Reading an antibody interface with a DUF3168 protein

The target is a DUF3168 domain-containing protein from Bacillaceae, possibly just one domain of the full protein.

Target sequence: MKLPINVVYDLLMNASEITSMINPDMIFKLYVPEEYHQIEHLPIVRINEISDYQEGFASDMPFSFVCSVQVDVWASTSKTLEQIQTVMDKLMAQNEWAQYSGGIDSDPDFNNTPRMYRRYRTTQQIDFN

The binder is an antibody Fv, with residues numbered sequentially along each chain.

Starting design: VH: EVQLVQSGAEVKKPGASVKVSCKASGYTLGKEILYWVRQAPGQGLEWIGEIRLGVNRKNFNEKFKSRATLTVDTSTSTAYLELSSLRSEDTAVYYCARFYDSGYWGQGTLVTVSS VL: DIQMTQSPSSLSASVGDRVTITCKASQNIDLNVAWFQQKPGKAPKGLIRSADILESGVPSRFSGSGSGTDFTLTISSLQPEDFATYYCQQFYSIPSTFGQGTKVEIK

Predicted structure:
Amino acid sequence: MKLPINVVYDLLMNASEITSMINPDMIFKLYVPEEYHQIEHLPIVRINEISDYQEGFASDMPFSFVCSVQVDVWASTSKTLEQIQTVMDKLMAQNEWAQYSGGIDSDPDFNNTPRMYRRYRTTQQIDFN
Amino acid sequence: EVQLVQSGAEVKKPGASVKVSCKASGYTLGKEILYWVRQAPGQGLEWIGEIRLGVNRKNFNEKFKSRATLTVDTSTSTAYLELSSLRSEDTAVYYCARFYDSGYWGQGTLVTVSS
Amino acid sequence: DIQMTQSPSSLSASVGDRVTITCKASQNIDLNVAWFQQKPGKAPKGLIRSADILESGVPSRFSGSGSGTDFTLTISSLQPEDFATYYCQQFYSIPSTFGQGTKVEIK
Repeated sequence: MKLPINVVYDLLMNASEITSMINPDMIFKLYVPEEYHQIEHLPIVRINEISDYQEGFASDMPFSFVCSVQVDVWASTSKTLEQIQTVMDKLMAQNEWAQYSGGIDSDPDFNNTPRMYRRYRTTQQIDFN
Repeated sequence: EVQLVQSGAEVKKPGASVKVSCKASGYTLGKEILYWVRQAPGQGLEWIGEIRLGVNRKNFNEKFKSRATLTVDTSTSTAYLELSSLRSEDTAVYYCARFYDSGYWGQGTLVTVSS
Repeated sequence: DIQMTQSPSSLSASVGDRVTITCKASQNIDLNVAWFQQKPGKAPKGLIRSADILESGVPSRFSGSGSGTDFTLTISSLQPEDFATYYCQQFYSIPSTFGQGTKVEIK
């Protein structure tokens, strides 16, 4: 069973509509290495797991989880972030990851670069063996 | 300088195979997407397929799927397109490209298929 | 497969003219189009990605617009080096497909 961050990573990396906007070399899990904190590498994506929790049950045993993943995107302008948001939200929804939170701010630790975050969640079933 | 350098022109007979190389120089391959396009004389561009290095995934135009093989040798930073069962209509210039950055198309490899 | 239809197929223009090329997708492809320039005997060169993002090193006289099914490449003031064939390409679904091309010729 793949971790939620690996599921989302594979969705982004396999989507032509994403990789036409974002260099695949700039899609990271967990953190962005310091050597890539440069404006010529924008847009940059980071994928983090937020939480999961059990939701379904069968005979007092849970059989589903809610999984949440946050995707951060840094770009040179907020317009570029809005374009990426449109494509990314659609991709994630088509793959049963519902967008439930998001925002745009600037990152003072990265030259006040515009940053977008999107939070997606899905329900995964537990396979009993 | 970052560039993609392709192998030289090939002349083949119908039914043969061709293997076109595409060497990346000036950078390390990484997680990029390399794709192949061909252009028959006087015609437009036709996408053959791609390899997504970051997820080790290959995708093909169905037209070529049974005859095309895409490989990468990471030790030499070289991608390969092999096209088998050649026909005269396969005569074209074959390009490799990386998706990102406008200057990263190979120079093209003319493959001529004649009897 | 998604069909990309360019218009016009060719046009004649003078240096300094504003040139507009359109590309229509057979279905909604969001912003997933790129534009390329090709000169005779040369490999294509990328101009625009994601409908309106100018590639590095491409002159600012080039611009892209559109979303959904209708996309436009504009050259605001045509220069001698801009006489070439232009293609759009969609990256929404496999197989990726190109428009038939638009040849821009000197008048």

The site runs mainly from target Tyr9 to Phe28, across helix, loop and a short piece of strand, with helical Gln83, Val87 and Lys90 alongside. All structures and outcomes here come from computation, and none has been measured. Each variant is built on the best design so far and compared with it.

What happens with heavy-chain F99V + light-chain F91Y? Both phenylalanines, in CDR-H3 and CDR-L3 respectively, rest against target Ser20.

Result: The modelled interaction gets stronger, and both mutations are kept. Val99 only grazes target Thr19, but Tyr91 lies against target Ser16 and Ser20 and hydrogen-bonds to the latter. Neighbouring light-chain contacts also rearrange. The added hydroxyl plausibly suits this polar spot, though neither mutation is tested alone.

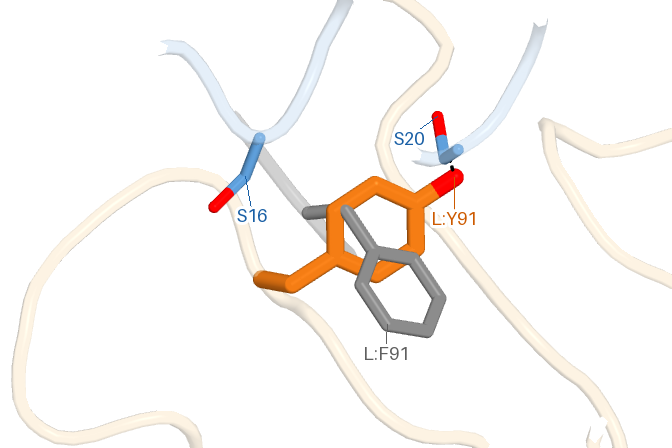
Light-chain F91Y beside target Ser16 and Ser20, with the old side chain gray, the new one orange and target residues blue, as in all close-ups. Dashes in these pictures mark polar contacts in a single prediction; the discussion ignores those that don't recur across predictions.

How does heavy-chain Y100D + light-chain Y91F fare? Tyr100, in CDR-H3, covers target Ser20 through Pro24, while Tyr91 touches Ser16 and hydrogen-bonds to Ser20.

Result: The modelled interaction becomes far weaker, with no reliable pose, so the pair is dropped. A short, charged aspartate probably cannot replace a broad ring lying across five residues. The lost Tyr91 hydroxyl is another possible cost.

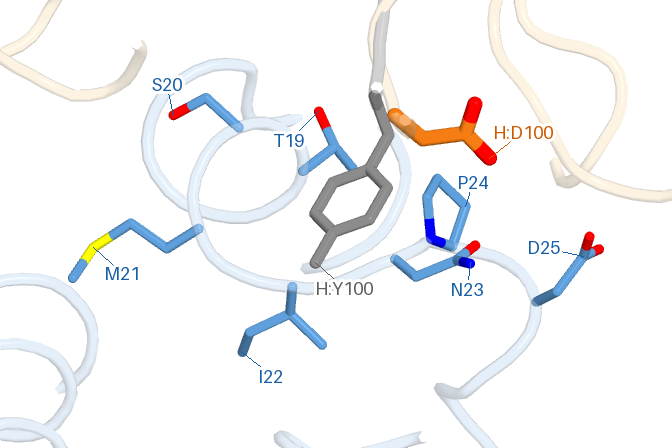
Heavy-chain Y100D near target Thr19 to Asp25, laid onto the earlier design's pose.

What about heavy-chain G30L + R52H + light-chain N32F? Gly30 in CDR-H1 brushes target Asp25, and Asn32 in CDR-L1 brushes Glu17. Arg52, in CDR-H2, touches target Asn14 and hydrogen-bonds to Ser16 and the Met13 backbone.

Result: This variant is set aside, as its modelled interaction is much weaker and its placement uncertain. Arg52 had the most to lose, and histidine likely lacks the reach to bridge its partners. The two new hydrophobic groups beside acidic residues may also contribute.

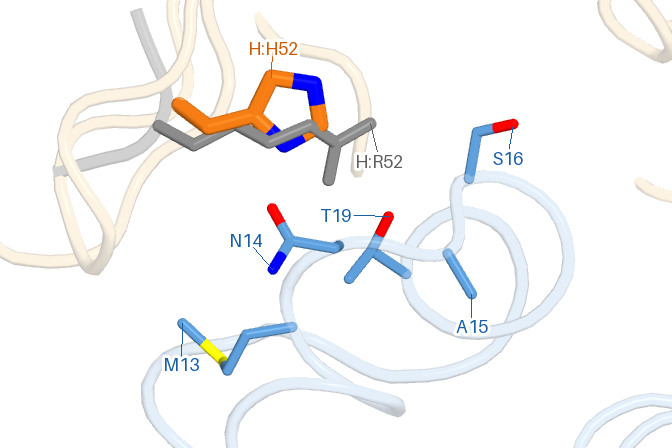
Heavy-chain R52H with target Met13 to Ser16 and Thr19.

What does heavy-chain R52Y + G54V do? Arg52 bonds to target Met13 and Ser16, and nearby Gly54 just reaches Tyr9 and Met13.

Result: The modelled interaction weakens sharply, no dependable pose emerges, and neither mutation stays. Tyrosine is long, but one hydroxyl is probably a poor substitute for arginine's several hydrogen-bond donors. Valine could also strain a loop that had a flexible glycine.

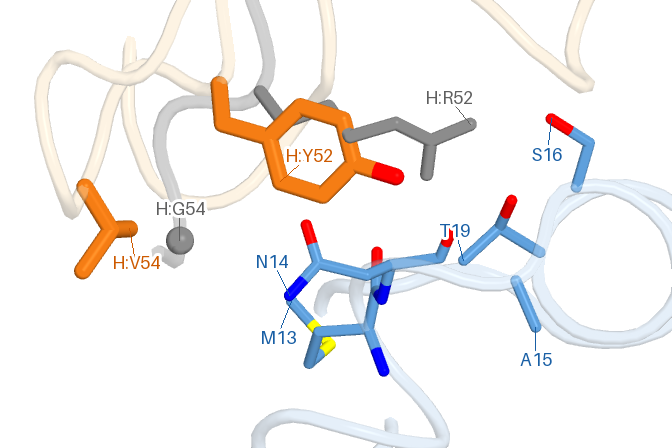
Heavy-chain R52Y + G54V near target Met13 to Ser16 and Thr19, laid onto the earlier design's pose.

What follows from heavy-chain G30R + R57S? Gly30 makes only faint contact with target Asp25, as does Arg57, in CDR-H2, with Asn14.

Result: The pair strengthens the modelled interaction and is carried forward. Ser57 gains a hydrogen bond to target Asn14. Arg30 still hardly touches Asp25, although its positive charge may suit that acidic neighbour. Either change could account for the gain.

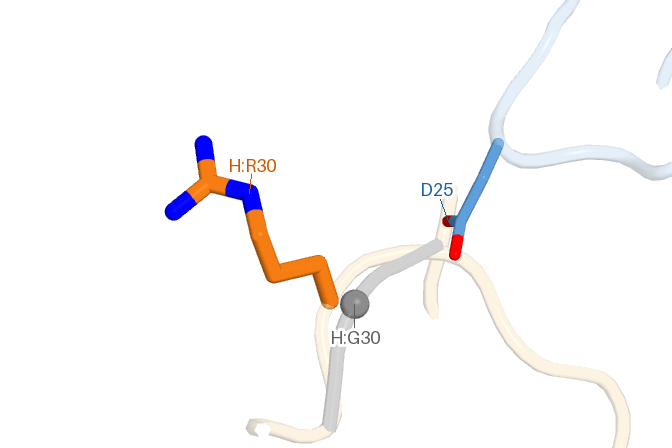
Heavy-chain G30R beside target Asp25.

How does heavy-chain R52A + light-chain N32L compare? Arg52 now hydrogen-bonds to target Thr19 as well as Met13 and Ser16, and Asn32 rests on Glu17.

Result: A far weaker modelled interaction rules this variant out. Ala52 still touches target Asn14 but makes none of the hydrogen bonds, and heavy-chain Lys31 loses its hold on Asp25 and Ile27. Leu32 reaches target Val87 as well as Glu17. The added packing apparently cannot repay the lost polar network.

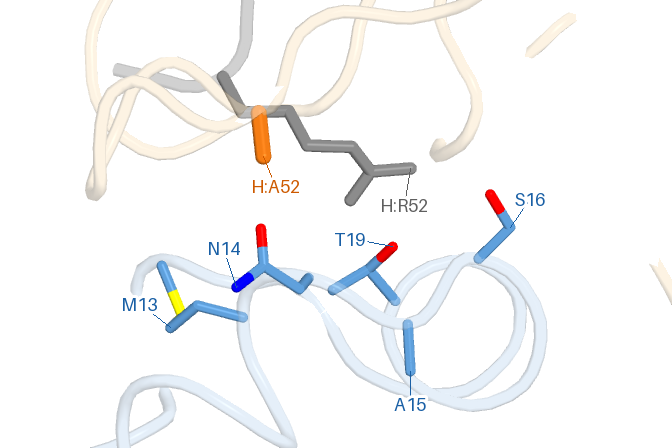
Heavy-chain R52A with target Met13 to Ser16 and Thr19.

What is the effect of heavy-chain Y100T + light-chain R49M? Tyr100 spans target Ser20 to Pro24. Arg49, a framework residue, touches Ser20 and hydrogen-bonds to its backbone.

Result: The modelled interaction is much weaker, without a trustworthy pose, and the mutations are discarded. Threonine offers little of the ring's surface, and methionine cannot donate arginine's hydrogen bond, so both losses may matter.

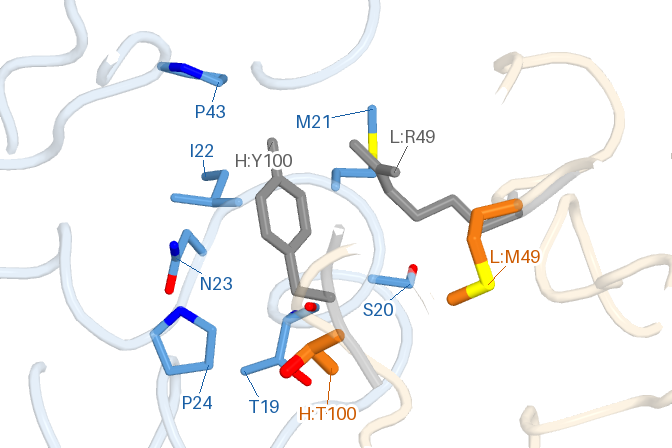
Heavy-chain Y100T + light-chain R49M near target Thr19 to Pro24 and Pro43, laid onto the earlier design's pose.

What comes of heavy-chain R52Y + light-chain N32Y? Arg52 links target Met13, Ser16 and Thr19, while Asn32 lies against Glu17.

Result: The complex cannot be placed with confidence and the modelled interaction weakens greatly, so the best design so far stands. Every replacement of Arg52 has come with a large loss, whatever accompanied it, which points to the arginine's hydrogen bonds as the common cause.

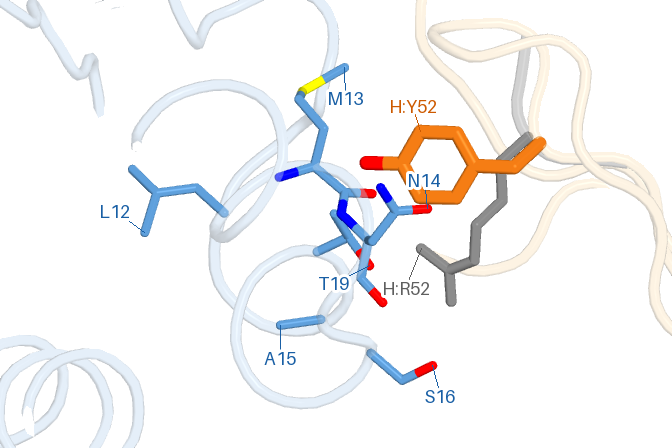
Heavy-chain R52Y near target Leu12 to Ser16 and Thr19, laid onto the earlier design's pose.

How does the design respond to heavy-chain Y100Q + light-chain S50M? Tyr100 lies along target Ser20 to Pro24, and Ser50, in CDR-L2, hydrogen-bonds to Ser20.

Result: The modelled interaction gets weaker, and the variant is not kept. Gln100 retains only the contact with target Pro24. Met50 settles against Ser20 and Met21 but gives up the hydrogen bond. Its packing may partly cover for the missing ring, but evidently not enough.

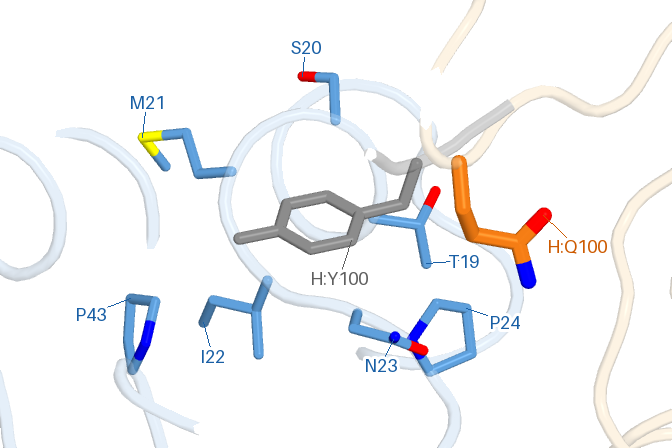
Heavy-chain Y100Q with target Thr19 to Pro24 and Pro43.

And heavy-chain Y100M + light-chain S50E? Again, the outgoing residues are the tyrosine over target Ser20 to Pro24 and the serine bonded to Ser20.

Result: This pair is rejected, with a far weaker modelled interaction and no convincing pose. Methionine is hydrophobic but lacks a flat face, so shape may matter at position 100. Glu50 could also bring negative charge too close to target Glu17.

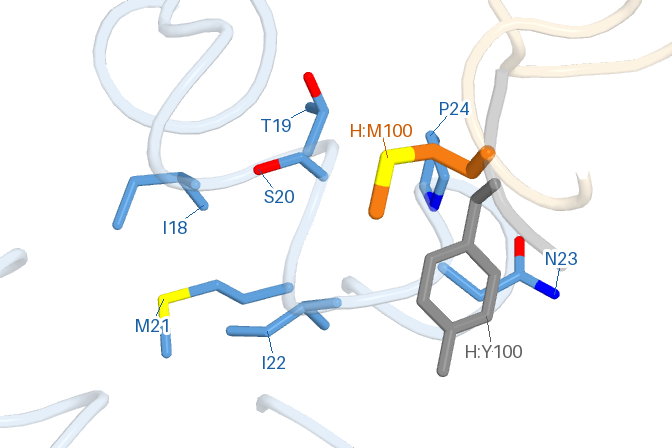
Heavy-chain Y100M near target Ile18 to Pro24, laid onto the earlier design's pose.

What does heavy-chain Y100W + light-chain D30E bring? Tyr100 covers target Ser20 to Pro24, and Asp30, in CDR-L1, forms a salt bridge with Lys90.

Result: The modelled interaction is essentially unchanged, and the earlier design is retained. Trp100 covers the same five residues, while Glu30 keeps the salt bridge and adds some packing against Lys90. Both swaps preserve the chemistry, suggesting that a large aromatic ring is what counts at position 100.

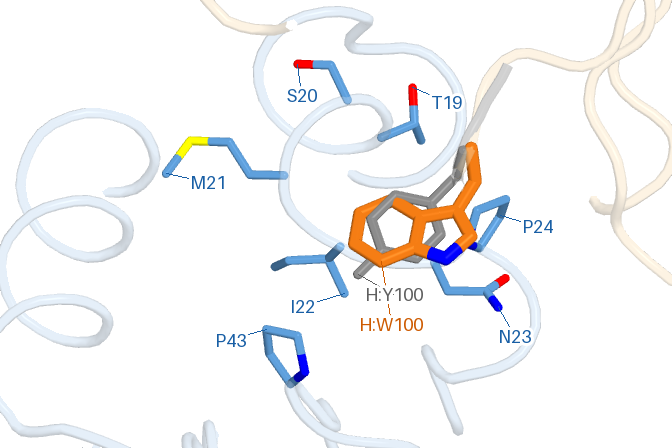
Heavy-chain Y100W with target Thr19 to Pro24 and Pro43.

Where does heavy-chain Y100R + light-chain Y91H lead? The two tyrosines meet at target Ser20, with Tyr100 extending to Pro24 and Tyr91 to Ser16.

Result: The modelled interaction weakens drastically and the pose is unresolved, so both tyrosines stay. Arginine is large, but its charge and flexibility probably make it a poor stand-in for the ring. The effect of the smaller His91 cannot be separated out.

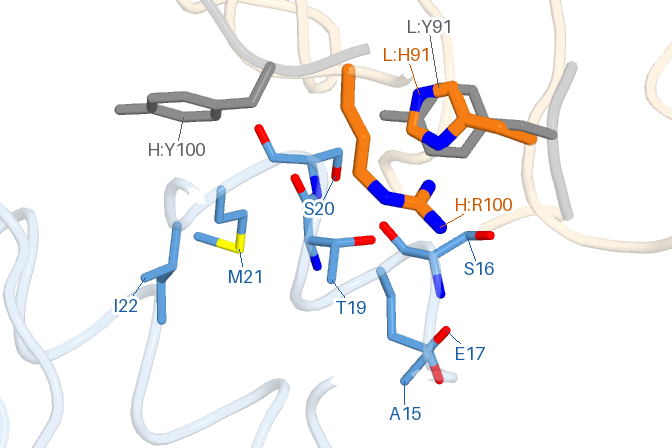
Heavy-chain Y100R + light-chain Y91H near target Ala15 to Ile22, laid onto the earlier design's pose.

What happens with heavy-chain V99H + light-chain S50H? Val99 scarcely reaches target Thr19, and Ser50 hydrogen-bonds to Ser20.

Result: With a stronger modelled interaction, this becomes the best design so far. His99 sits against target Ser16, Thr19 and Ser20, and hydrogen-bonds to Thr19, a bond heavy-chain Arg52 gives up. His50 keeps the Ser20 bond while adding contact with Glu17 and Met21. Histidine seems to suit both places because it can fill space and hydrogen-bond at once, though the credit cannot be divided.

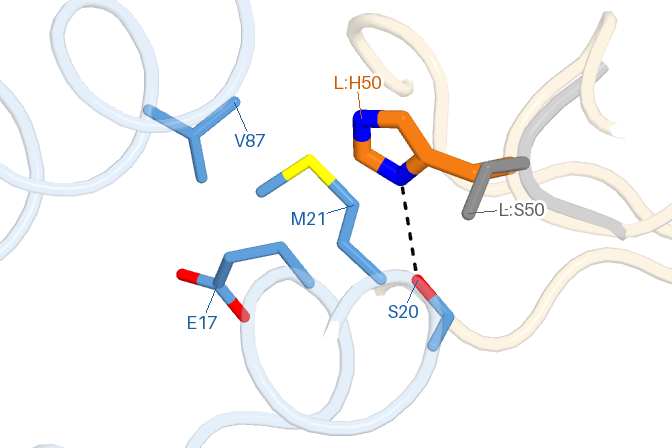
Light-chain S50H with target Glu17, Ser20, Met21 and Val87.

How does heavy-chain V55I + light-chain N32L fare? Val55, in CDR-H2, rests on target Tyr9, Asp10 and Met13, and Asn32 on Glu17.

Result: The modelled interaction holds about level, and the pair is not adopted. Ile55 extends to target Asn14, and Leu32 still touches Glu17. However, heavy-chain Arg52 and Ser57 lose their Asn14 contacts and His99 its packing on Ser16, so gains and losses may cancel. Leucine's tolerance here further implicates R52A in the loss seen with R52A + N32L.

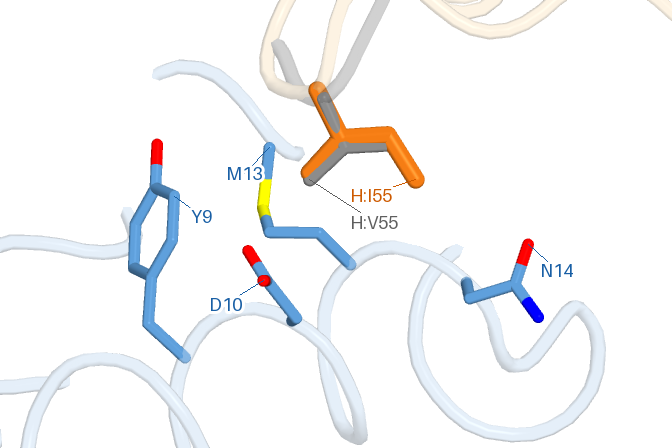
Heavy-chain V55I with target Tyr9, Asp10, Met13 and Asn14.

What about heavy-chain V55I + S57K + light-chain Y91F? Val55 touches target Tyr9, Asp10 and Met13, and Ser57 hydrogen-bonds to Asn14. Tyr91 lies against Ser16 and Ser20, bonding to the latter.

Result: The modelled interaction gets stronger, and all three mutations are kept. Ile55 again reaches target Asn14, Lys57 preserves the hydrogen bond to it, and Phe91 keeps the packing without the Ser20 bond. The contacts do not clearly explain the gain. The Tyr91 hydroxyl appears dispensable here, which makes Y100D the likelier cause of the loss with Y100D + Y91F.

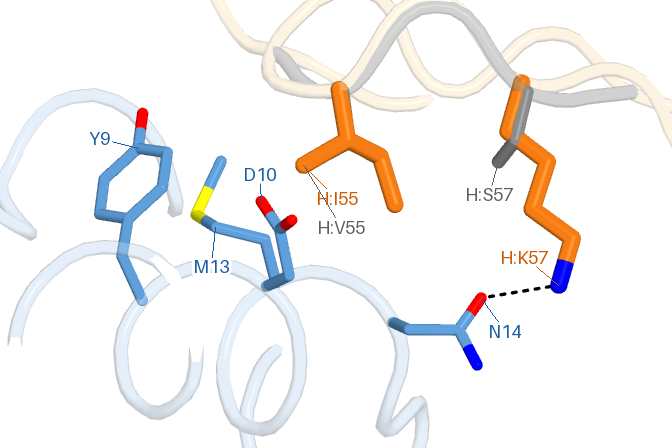
Heavy-chain V55I + S57K with target Tyr9, Asp10, Met13 and Asn14.

That variant is the best overall, with a confidently modelled interface and a far stronger predicted interaction than the start. Its net mutations are heavy-chain G30R + V55I + R57K + F99H and light-chain S50H. In this model, heavy-chain Arg30 forms a salt bridge with target Asp25 and a hydrogen bond to Tyr36.

Final design: VH: EVQLVQSGAEVKKPGASVKVSCKASGYTLRKEILYWVRQAPGQGLEWIGEIRLGINKKNFNEKFKSRATLTVDTSTSTAYLELSSLRSEDTAVYYCARHYDSGYWGQGTLVTVSS VL: DIQMTQSPSSLSASVGDRVTITCKASQNIDLNVAWFQQKPGKAPKGLIRHADILESGVPSRFSGSGSGTDFTLTISSLQPEDFATYYCQQFYSIPSTFGQGTKVEIK

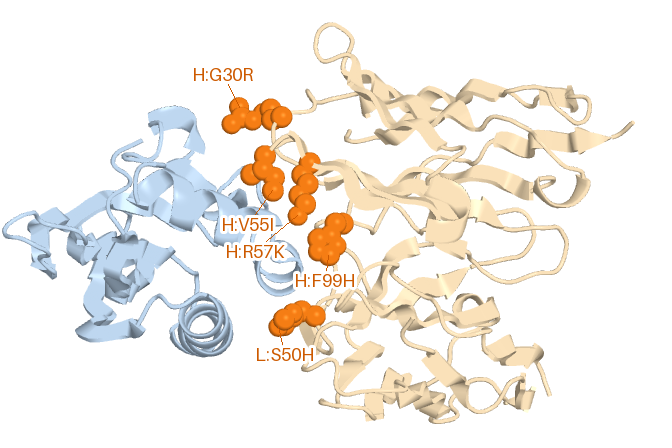
The whole final complex, with the target pale blue, the binder pale orange and side chains that differ from the start as orange spheres.

The predictions favor two heavy-chain anchors: arginine at 52, bonding to target Ser16 and the Met13 backbone, and tyrosine or tryptophan at 100, covering target Ser20 to Pro24. Around target Ser20 they favor histidines at heavy-chain 99 and light-chain 50, with phenylalanine or tyrosine at light-chain 91. Light-chain Arg49 and heavy-chain Lys31 add hydrogen bonds to the target backbone.

At the edges, the favored designs have a branched hydrophobic residue at heavy-chain 55 against target Tyr9 and Met13, a hydrogen-bonding side chain at heavy-chain 57 for Asn14, arginine at heavy-chain 30 near Asp25, and an acidic residue at light-chain 30 facing Lys90. Since mutations always came in groups, these individual roles are inferred. The clearest things to avoid, by these predictions, are replacing heavy-chain Arg52 and putting a non-aromatic side chain at heavy-chain 100.